Interviewer: What surface does this nanobody cover?

Designer: Mainly strands and adjoining loops of a Campylobacter cation transporter, possibly a single domain of it. All structures and outcomes here are computed predictions, untested by experiment.

Interviewer: These are the sequences, numbered sequentially rather than by an antibody scheme.

Target: MIQKYEISGLCCSNCAAKIEANIAKLDGVNEASINYIGMKILLDFDESKKDEILKATQNIMNKIEPGMSIKF

Starting nanobody: QVQLVESGGGLVQAGGSLRLSCAASGRTDSISAFGWFRQAPGKERESVAAIRVKDGITHYADSVKGRFTISRDNSKNTVYLQMNSLKPEDTAVYYCAADVESAEKSEPDEIYWGQGTQVTVSS

In silico complex, binder last:
Amino acid sequence: MIQKYEISGLCCSNCAAKIEANIAKLDGVNEASINYIGMKILLDFDESKKDEILKATQNIMNKIEPGMSIKF
Amino acid sequence: QVQLVESGGGLVQAGGSLRLSCAASGRTDSISAFGWFRQAPGKERESVAAIRVKDGITHYADSVKGRFTISRDNSKNTVYLQMNSLKPEDTAVYYCAADVESAEKSEPDEIYWGQGTQVTVSS
Repeated sequence: MIQKYEISGLCCSNCAAKIEANIAKLDGVNEASINYIGMKILLDFDESKKDEILKATQNIMNKIEPGMSIKF
Repeated sequence: QVQLVESGGGLVQAGGSLRLSCAASGRTDSISAFGWFRQAPGKERESVAAIRVKDGITHYADSVKGRFTISRDNSKNTVYLQMNSLKPEDTAVYYCAADVESAEKSEPDEIYWGQGTQVTVSS
């Protein structure tokens, strides 16, 4: 399933790339793409693993960019 | 279609200020956010600042926080970048960008870019 979620607190393109790469490695994730200008992330993922993937996404963001948030 | 035209670039001494403007035309009611990017010679284009239209929330690159301010004039579809305390390392071509949400929820947004305006900060 493909979903776009609002994000805030992202500071740079470099941080965005690290976050994308780490999310893309999660089991069941096909694509993670951060839109810095639009302040959102596009995720393509296995719907059956949604809760696990969204929780891991939040954890990855908090680790790389502590001031960042995402609205599910 | 959306067109973006930057202006306000130029040569300025270190410690000085410049104000960049970006005028949007075309389907401006579909723009959800504006941003500024820059590219120095031999470097990759990097994000500088962004502002979301619906609520005015802003993002800044760490290298410009406290010195640069992004703002909008709602009545004129114009976005600004106020650059204070300029340093030689701020020298770059500055690009305005606009995010237009796709009609399809599963499609990526479209990003429109301006032509760029040169900012040169001399020591």

Would glycine in place of Ala33, with tyrosine in place of Phe34, make a stronger or weaker candidate?

Designer: Neither, it seems, so both are dropped. In CDR1, glycine gives up alanine's packing against target Ile37, which either aromatic ring only grazes.

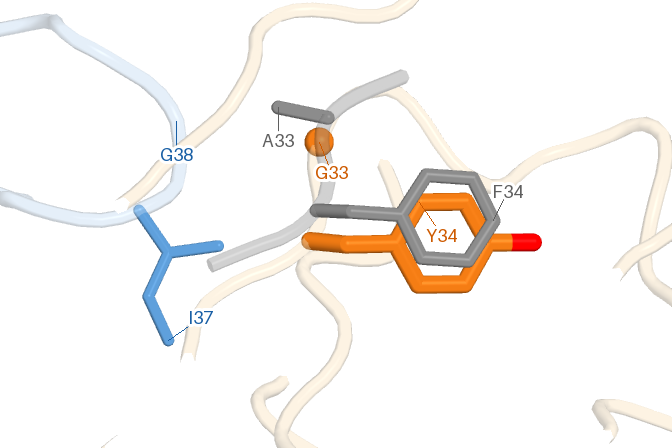
Substitutions at Ala33 and Phe34 beside target Ile37 and Gly38, with old side chains gray, new ones orange and target residues blue. In every panel, a dashed line is a polar contact in that particular model; only those that persist from model to model count as bonds in the text.

Interviewer: Is glycine in place of Ala33, with lysine in place of Arg52, harmful or helpful?

Designer: Helpful, by prediction, and both are kept. In CDR2, arginine forms a salt bridge with target Glu6 and rests on Met39; lysine lies against Gly38 instead. Gly33 hardly reaches target Ile37. Elsewhere, new backbone hydrogen bonds reach target Tyr36 and Lys4, perhaps offsetting the lost salt bridges. Neither substitution earns the credit alone.

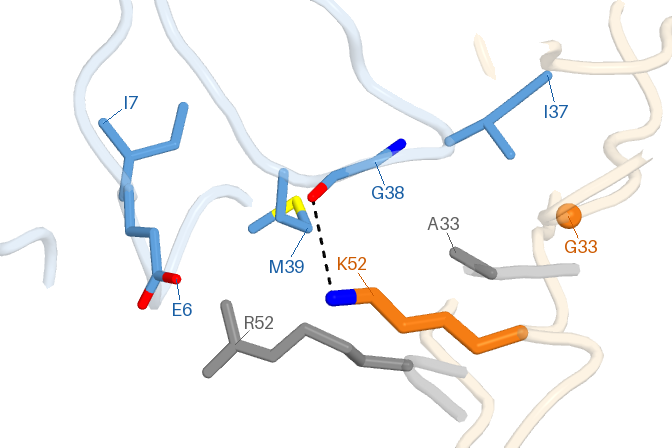
Lys52 and Gly33 substitutions near target Glu6, Ile37, Gly38 and Met39.

Interviewer: Rate methionine in place of Lys52, with threonine in place of Ile111.

Designer: The pair is predicted to hurt. Uncharged methionine loosens the contact with target Gly38, and in CDR3, threonine loses isoleucine's faint touch on target Asn35 and Ile37. Either could be responsible.

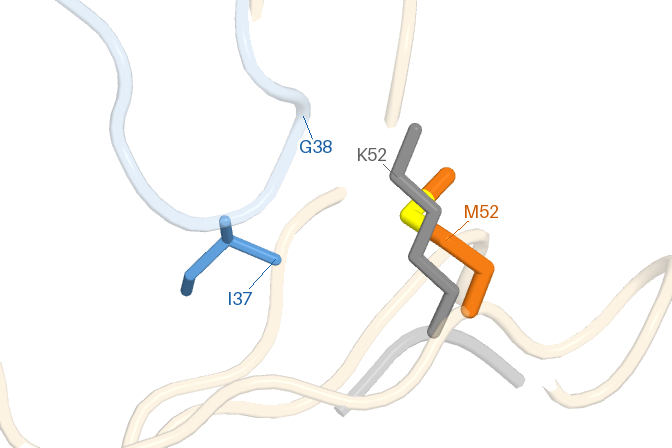
Methionine replacing Lys52 near target Ile37 and Gly38.

Interviewer: Imagine only glutamate in place of Ala103. How would affinity compare with the best design so far?

Designer: Comparable, as modelled, and it is not kept. Neither side chain at this CDR3 position holds a steady target contact.

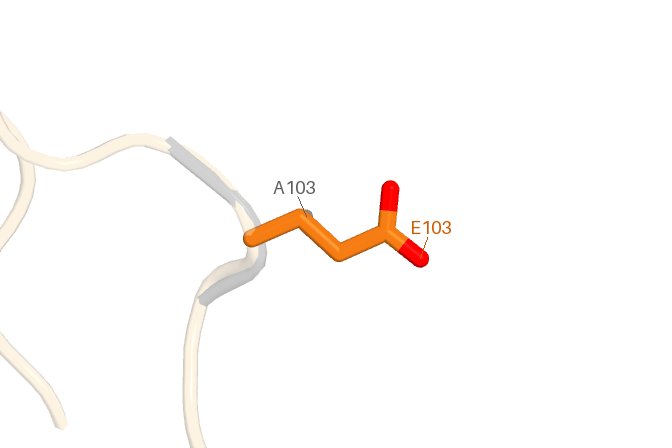
Glutamate replacing Ala103, with no target residue close enough to draw.

Interviewer: Stronger or weaker with methionine in place of Ala97 and threonine in place of Asp109?

Designer: Far weaker, the prediction suggests, with no reliable placement of the binder. In CDR3, Asp109 pairs with target Lys4 and hydrogen-bonds to Asn35, while Ala97 skims Ile37. Lost charge or added bulk might be to blame.

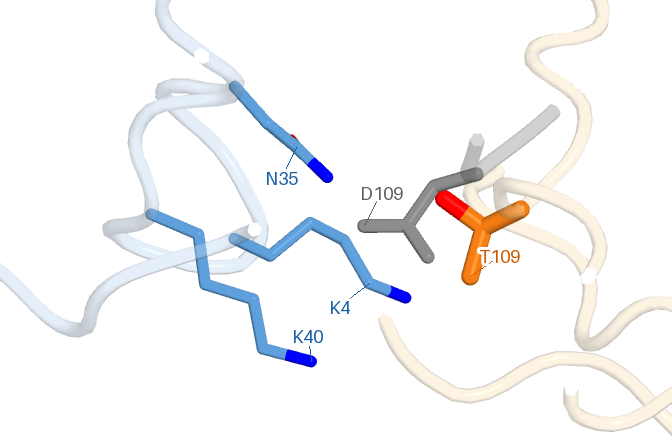
Threonine replacing Asp109, laid onto the earlier pose, near target Lys4, Asn35 and Lys40.

Interviewer: Does arginine in place of Lys52, with glutamate in place of Lys105, help or harm?

Designer: It looks harmful. Arginine trades target Gly38 for Met39, while CDR3 position 105 still bonds to target Lys4 through its backbone. The binder gains contacts with target Glu6 and Leu10 but loses framework bonds to Tyr36 and Cys11, so the cause is unclear.

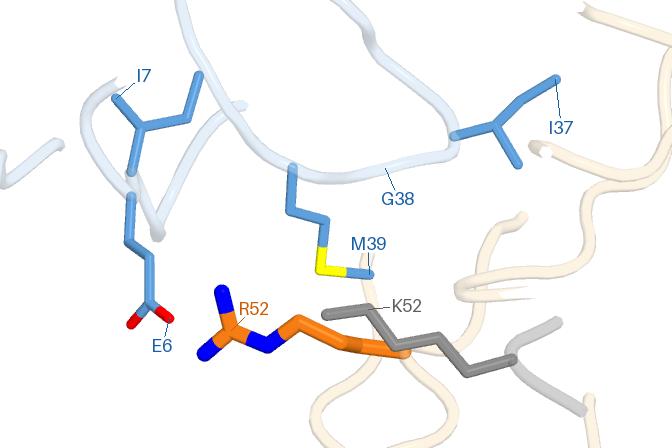
Arginine replacing Lys52 near target Glu6, Gly38 and Met39.

Interviewer: How do you rate leucine in place of Ala98?

Designer: It hurts in the model. Both residues merely brush target Ile37, so the cost is probably indirect. Despite gains elsewhere, the binder's Ala50 leaves Ile37, and those same framework bonds disappear.

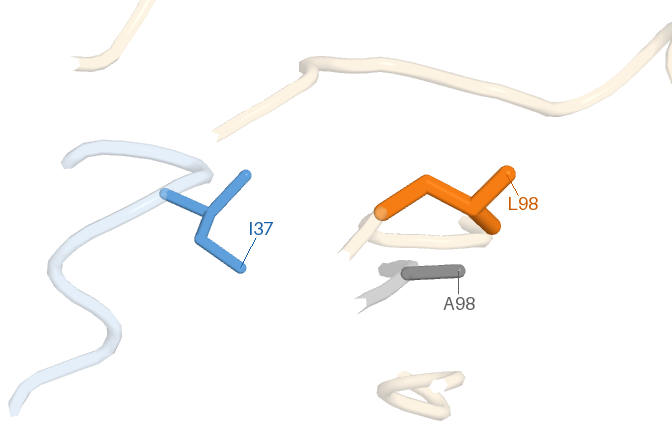
Leucine replacing Ala98 near target Ile37.

Interviewer: Suppose only glycine in place of Asp99. What happens to affinity?

Designer: It is predicted to be much higher, making this the best design so far. The CDR3 aspartate hydrogen-bonds to target Asn35 and presses on Ile37; glycine scarcely meets either. The binder shifts: Ser32 bonds to target Gly38's backbone, Glu44 bonds to target Asn14, and Ser47 moves from target Tyr36 to Leu10. Ala50 loses its packing. Removing the side chain may allow a better overall fit.

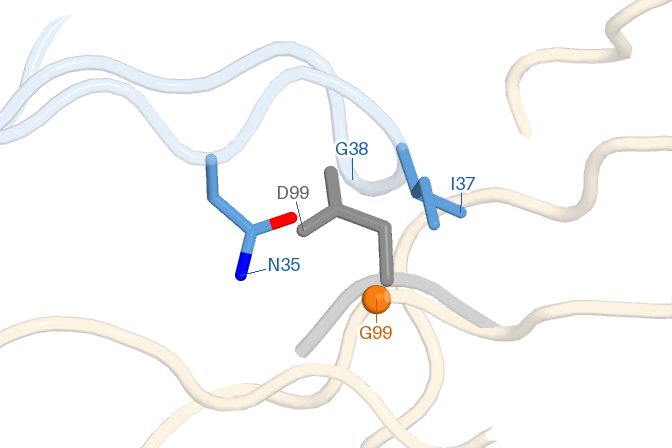
Glycine replacing Asp99 near target Asn35, Ile37 and Gly38, with the old binder laid onto the new pose.

Interviewer: Would phenylalanine in place of Gly33 be stronger or weaker?

Designer: Much weaker, it seems; no dependable pose emerges. Glycine sits just at the edge of target Ile37 and Gly38, where a ring probably lacks room.

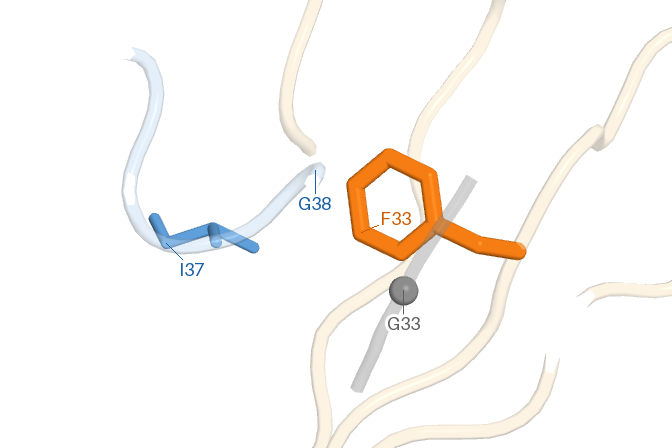
Phenylalanine replacing Gly33 near target Ile37 and Gly38.

Interviewer: Is glycine in place of Ser102, with leucine in place of Asp109, harmful or helpful?

Designer: Very harmful, as computed. These CDR3 substitutions remove a hydrogen bond and a salt bridge to target Lys4. Leucine nestles against target Lys4, Asn35, Lys40, Ile41 and Leu42, but greasy contact may be poor compensation beside two lysines. The separate effects are unknown.

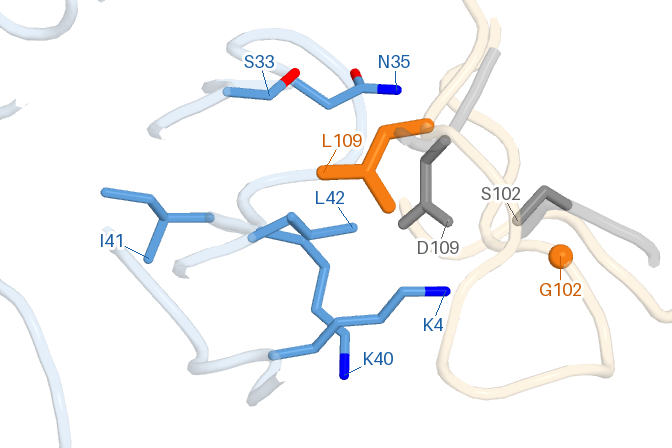
Leu109 and Gly102 substitutions near target Lys4, Asn35, Lys40 and Leu42.

Interviewer: Your rating for valine in place of Ile111?

Designer: It is expected to hurt. Isoleucine now spans target Asn35, Tyr36 and Ile37. Valine, one carbon smaller, reaches only Ile37, suggesting that the extra reach matters.

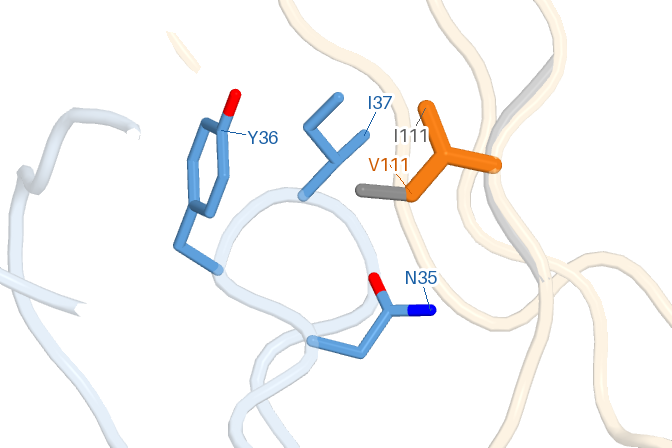
Valine replacing Ile111 near target Asn35, Tyr36 and Ile37.

Interviewer: Picture only glycine in place of Val100. How does affinity compare?

Designer: Lower, by prediction. Both have little contact with target Asn35, but the binder's Asp109 loses its backbone bond to that residue. Valine may steady CDR3.

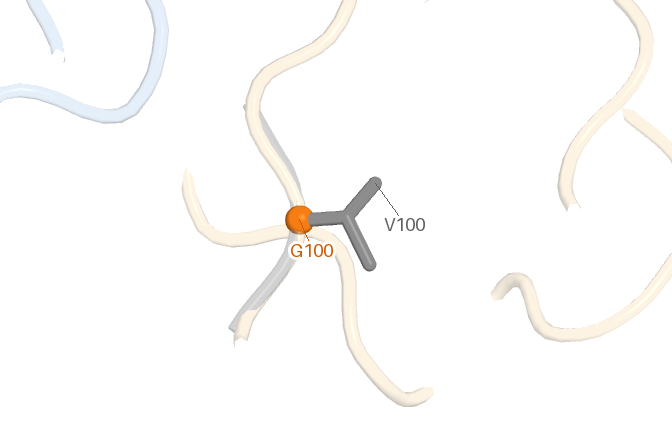
Glycine replacing Val100, with no target residue close enough to draw.

Interviewer: Stronger or weaker with tyrosine in place of Glu107?

Designer: It seems equivalent and is not adopted. This CDR3 position bonds to target Lys4 through its backbone, which tyrosine does too.

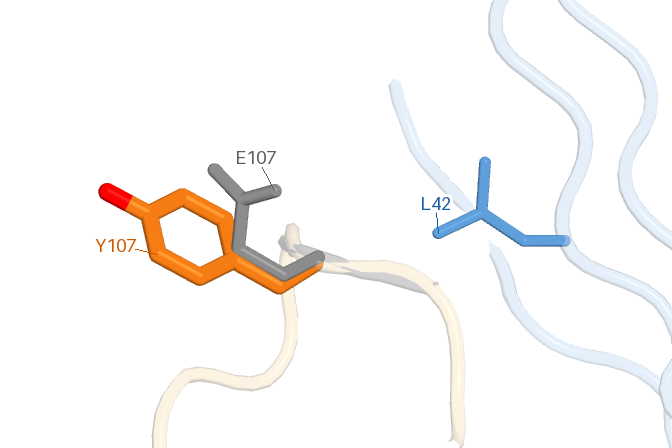
Tyrosine replacing Glu107 near target Leu42.

Interviewer: And phenylalanine in place of Glu107, harmful or helpful?

Designer: Roughly neutral in the model, so glutamate stays. The backbone bond survives, though the binder's His59 loses its bond to target Ser8. The side chain at 107 appears to matter little.

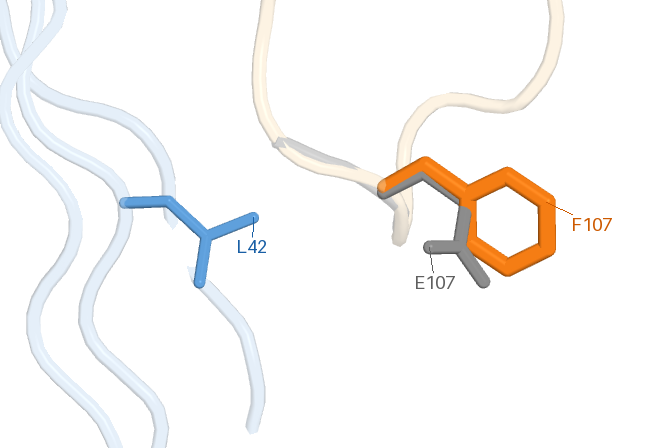
Phenylalanine replacing Glu107 near target Leu42.

Interviewer: Rate histidine in place of both Gly33 and Ile111.

Designer: That is predicted to hurt badly. His33 gains contacts with target Gly38 and Met39, but the binder's Ser32 and Lys52 lose their bonds to that backbone. His111 retains only target Ile37. Crowding and lost packing could both contribute.

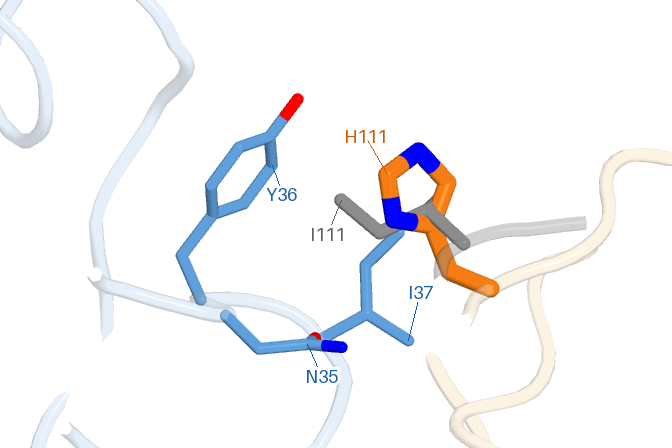
Histidine replacing Ile111 near target Asn35, Tyr36 and Ile37.

Interviewer: Imagine only glutamate in place of Gly99. Where would affinity stand?

Designer: Far lower, as modelled. Glutamate bonds to target Asn35, leans on Ile37 and forms a salt bridge with Lys40. Yet the pose shifts, restoring the binder's old Ser47 and Ala50 packing and breaking the Ser32 and Glu44 bonds. Like aspartate, it seems to favor a poorer arrangement.

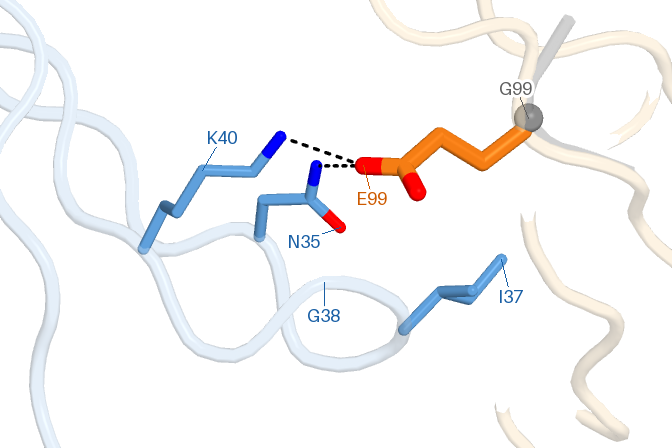
Glutamate replacing Gly99 near target Asn35, Ile37 and Lys40, with the old binder laid onto the new pose.

Interviewer: Which design is best overall?

Designer: The one carrying Gly33, Lys52 and Gly99, predicted to be far better than the start, with a confidently modelled interface.

Its sequence: QVQLVESGGGLVQAGGSLRLSCAASGRTDSISGFGWFRQAPGKERESVAAIKVKDGITHYADSVKGRFTISRDNSKNTVYLQMNSLKPEDTAVYYCAAGVESAEKSEPDEIYWGQGTQVTVSS

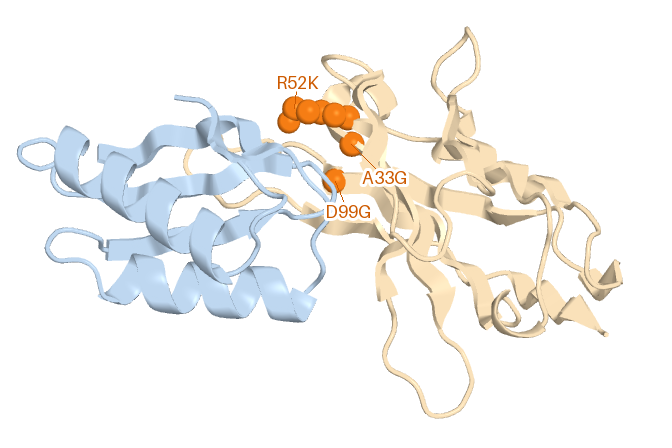
The final complex, target pale blue and binder pale orange, with side chains that differ from the start as orange spheres.

Interviewer: What does this target want from a binder?

Designer: The predictions favor hydrophobic cover for target Ile37, supplied by the binder's Phe37, Ala97, Ile111 and Trp113, with isoleucine preferred to valine at 111. Charges are matched: binder Lys52 and Lys54 meet target Glu6, Asp109 meets target Lys4, and Glu101 meets target Lys40, although none is tested alone. CDR3's backbone bonds to target Lys4 and Asn35, while binder His59 covers target Ser8 through Leu10.

The predictions also favor glycine at binder position 99, a small residue at 33, alanine at 98 and valine at 100; positions 103 and 107 look tolerant. They argue against rings at 33 and acids at 99, even when those add contacts.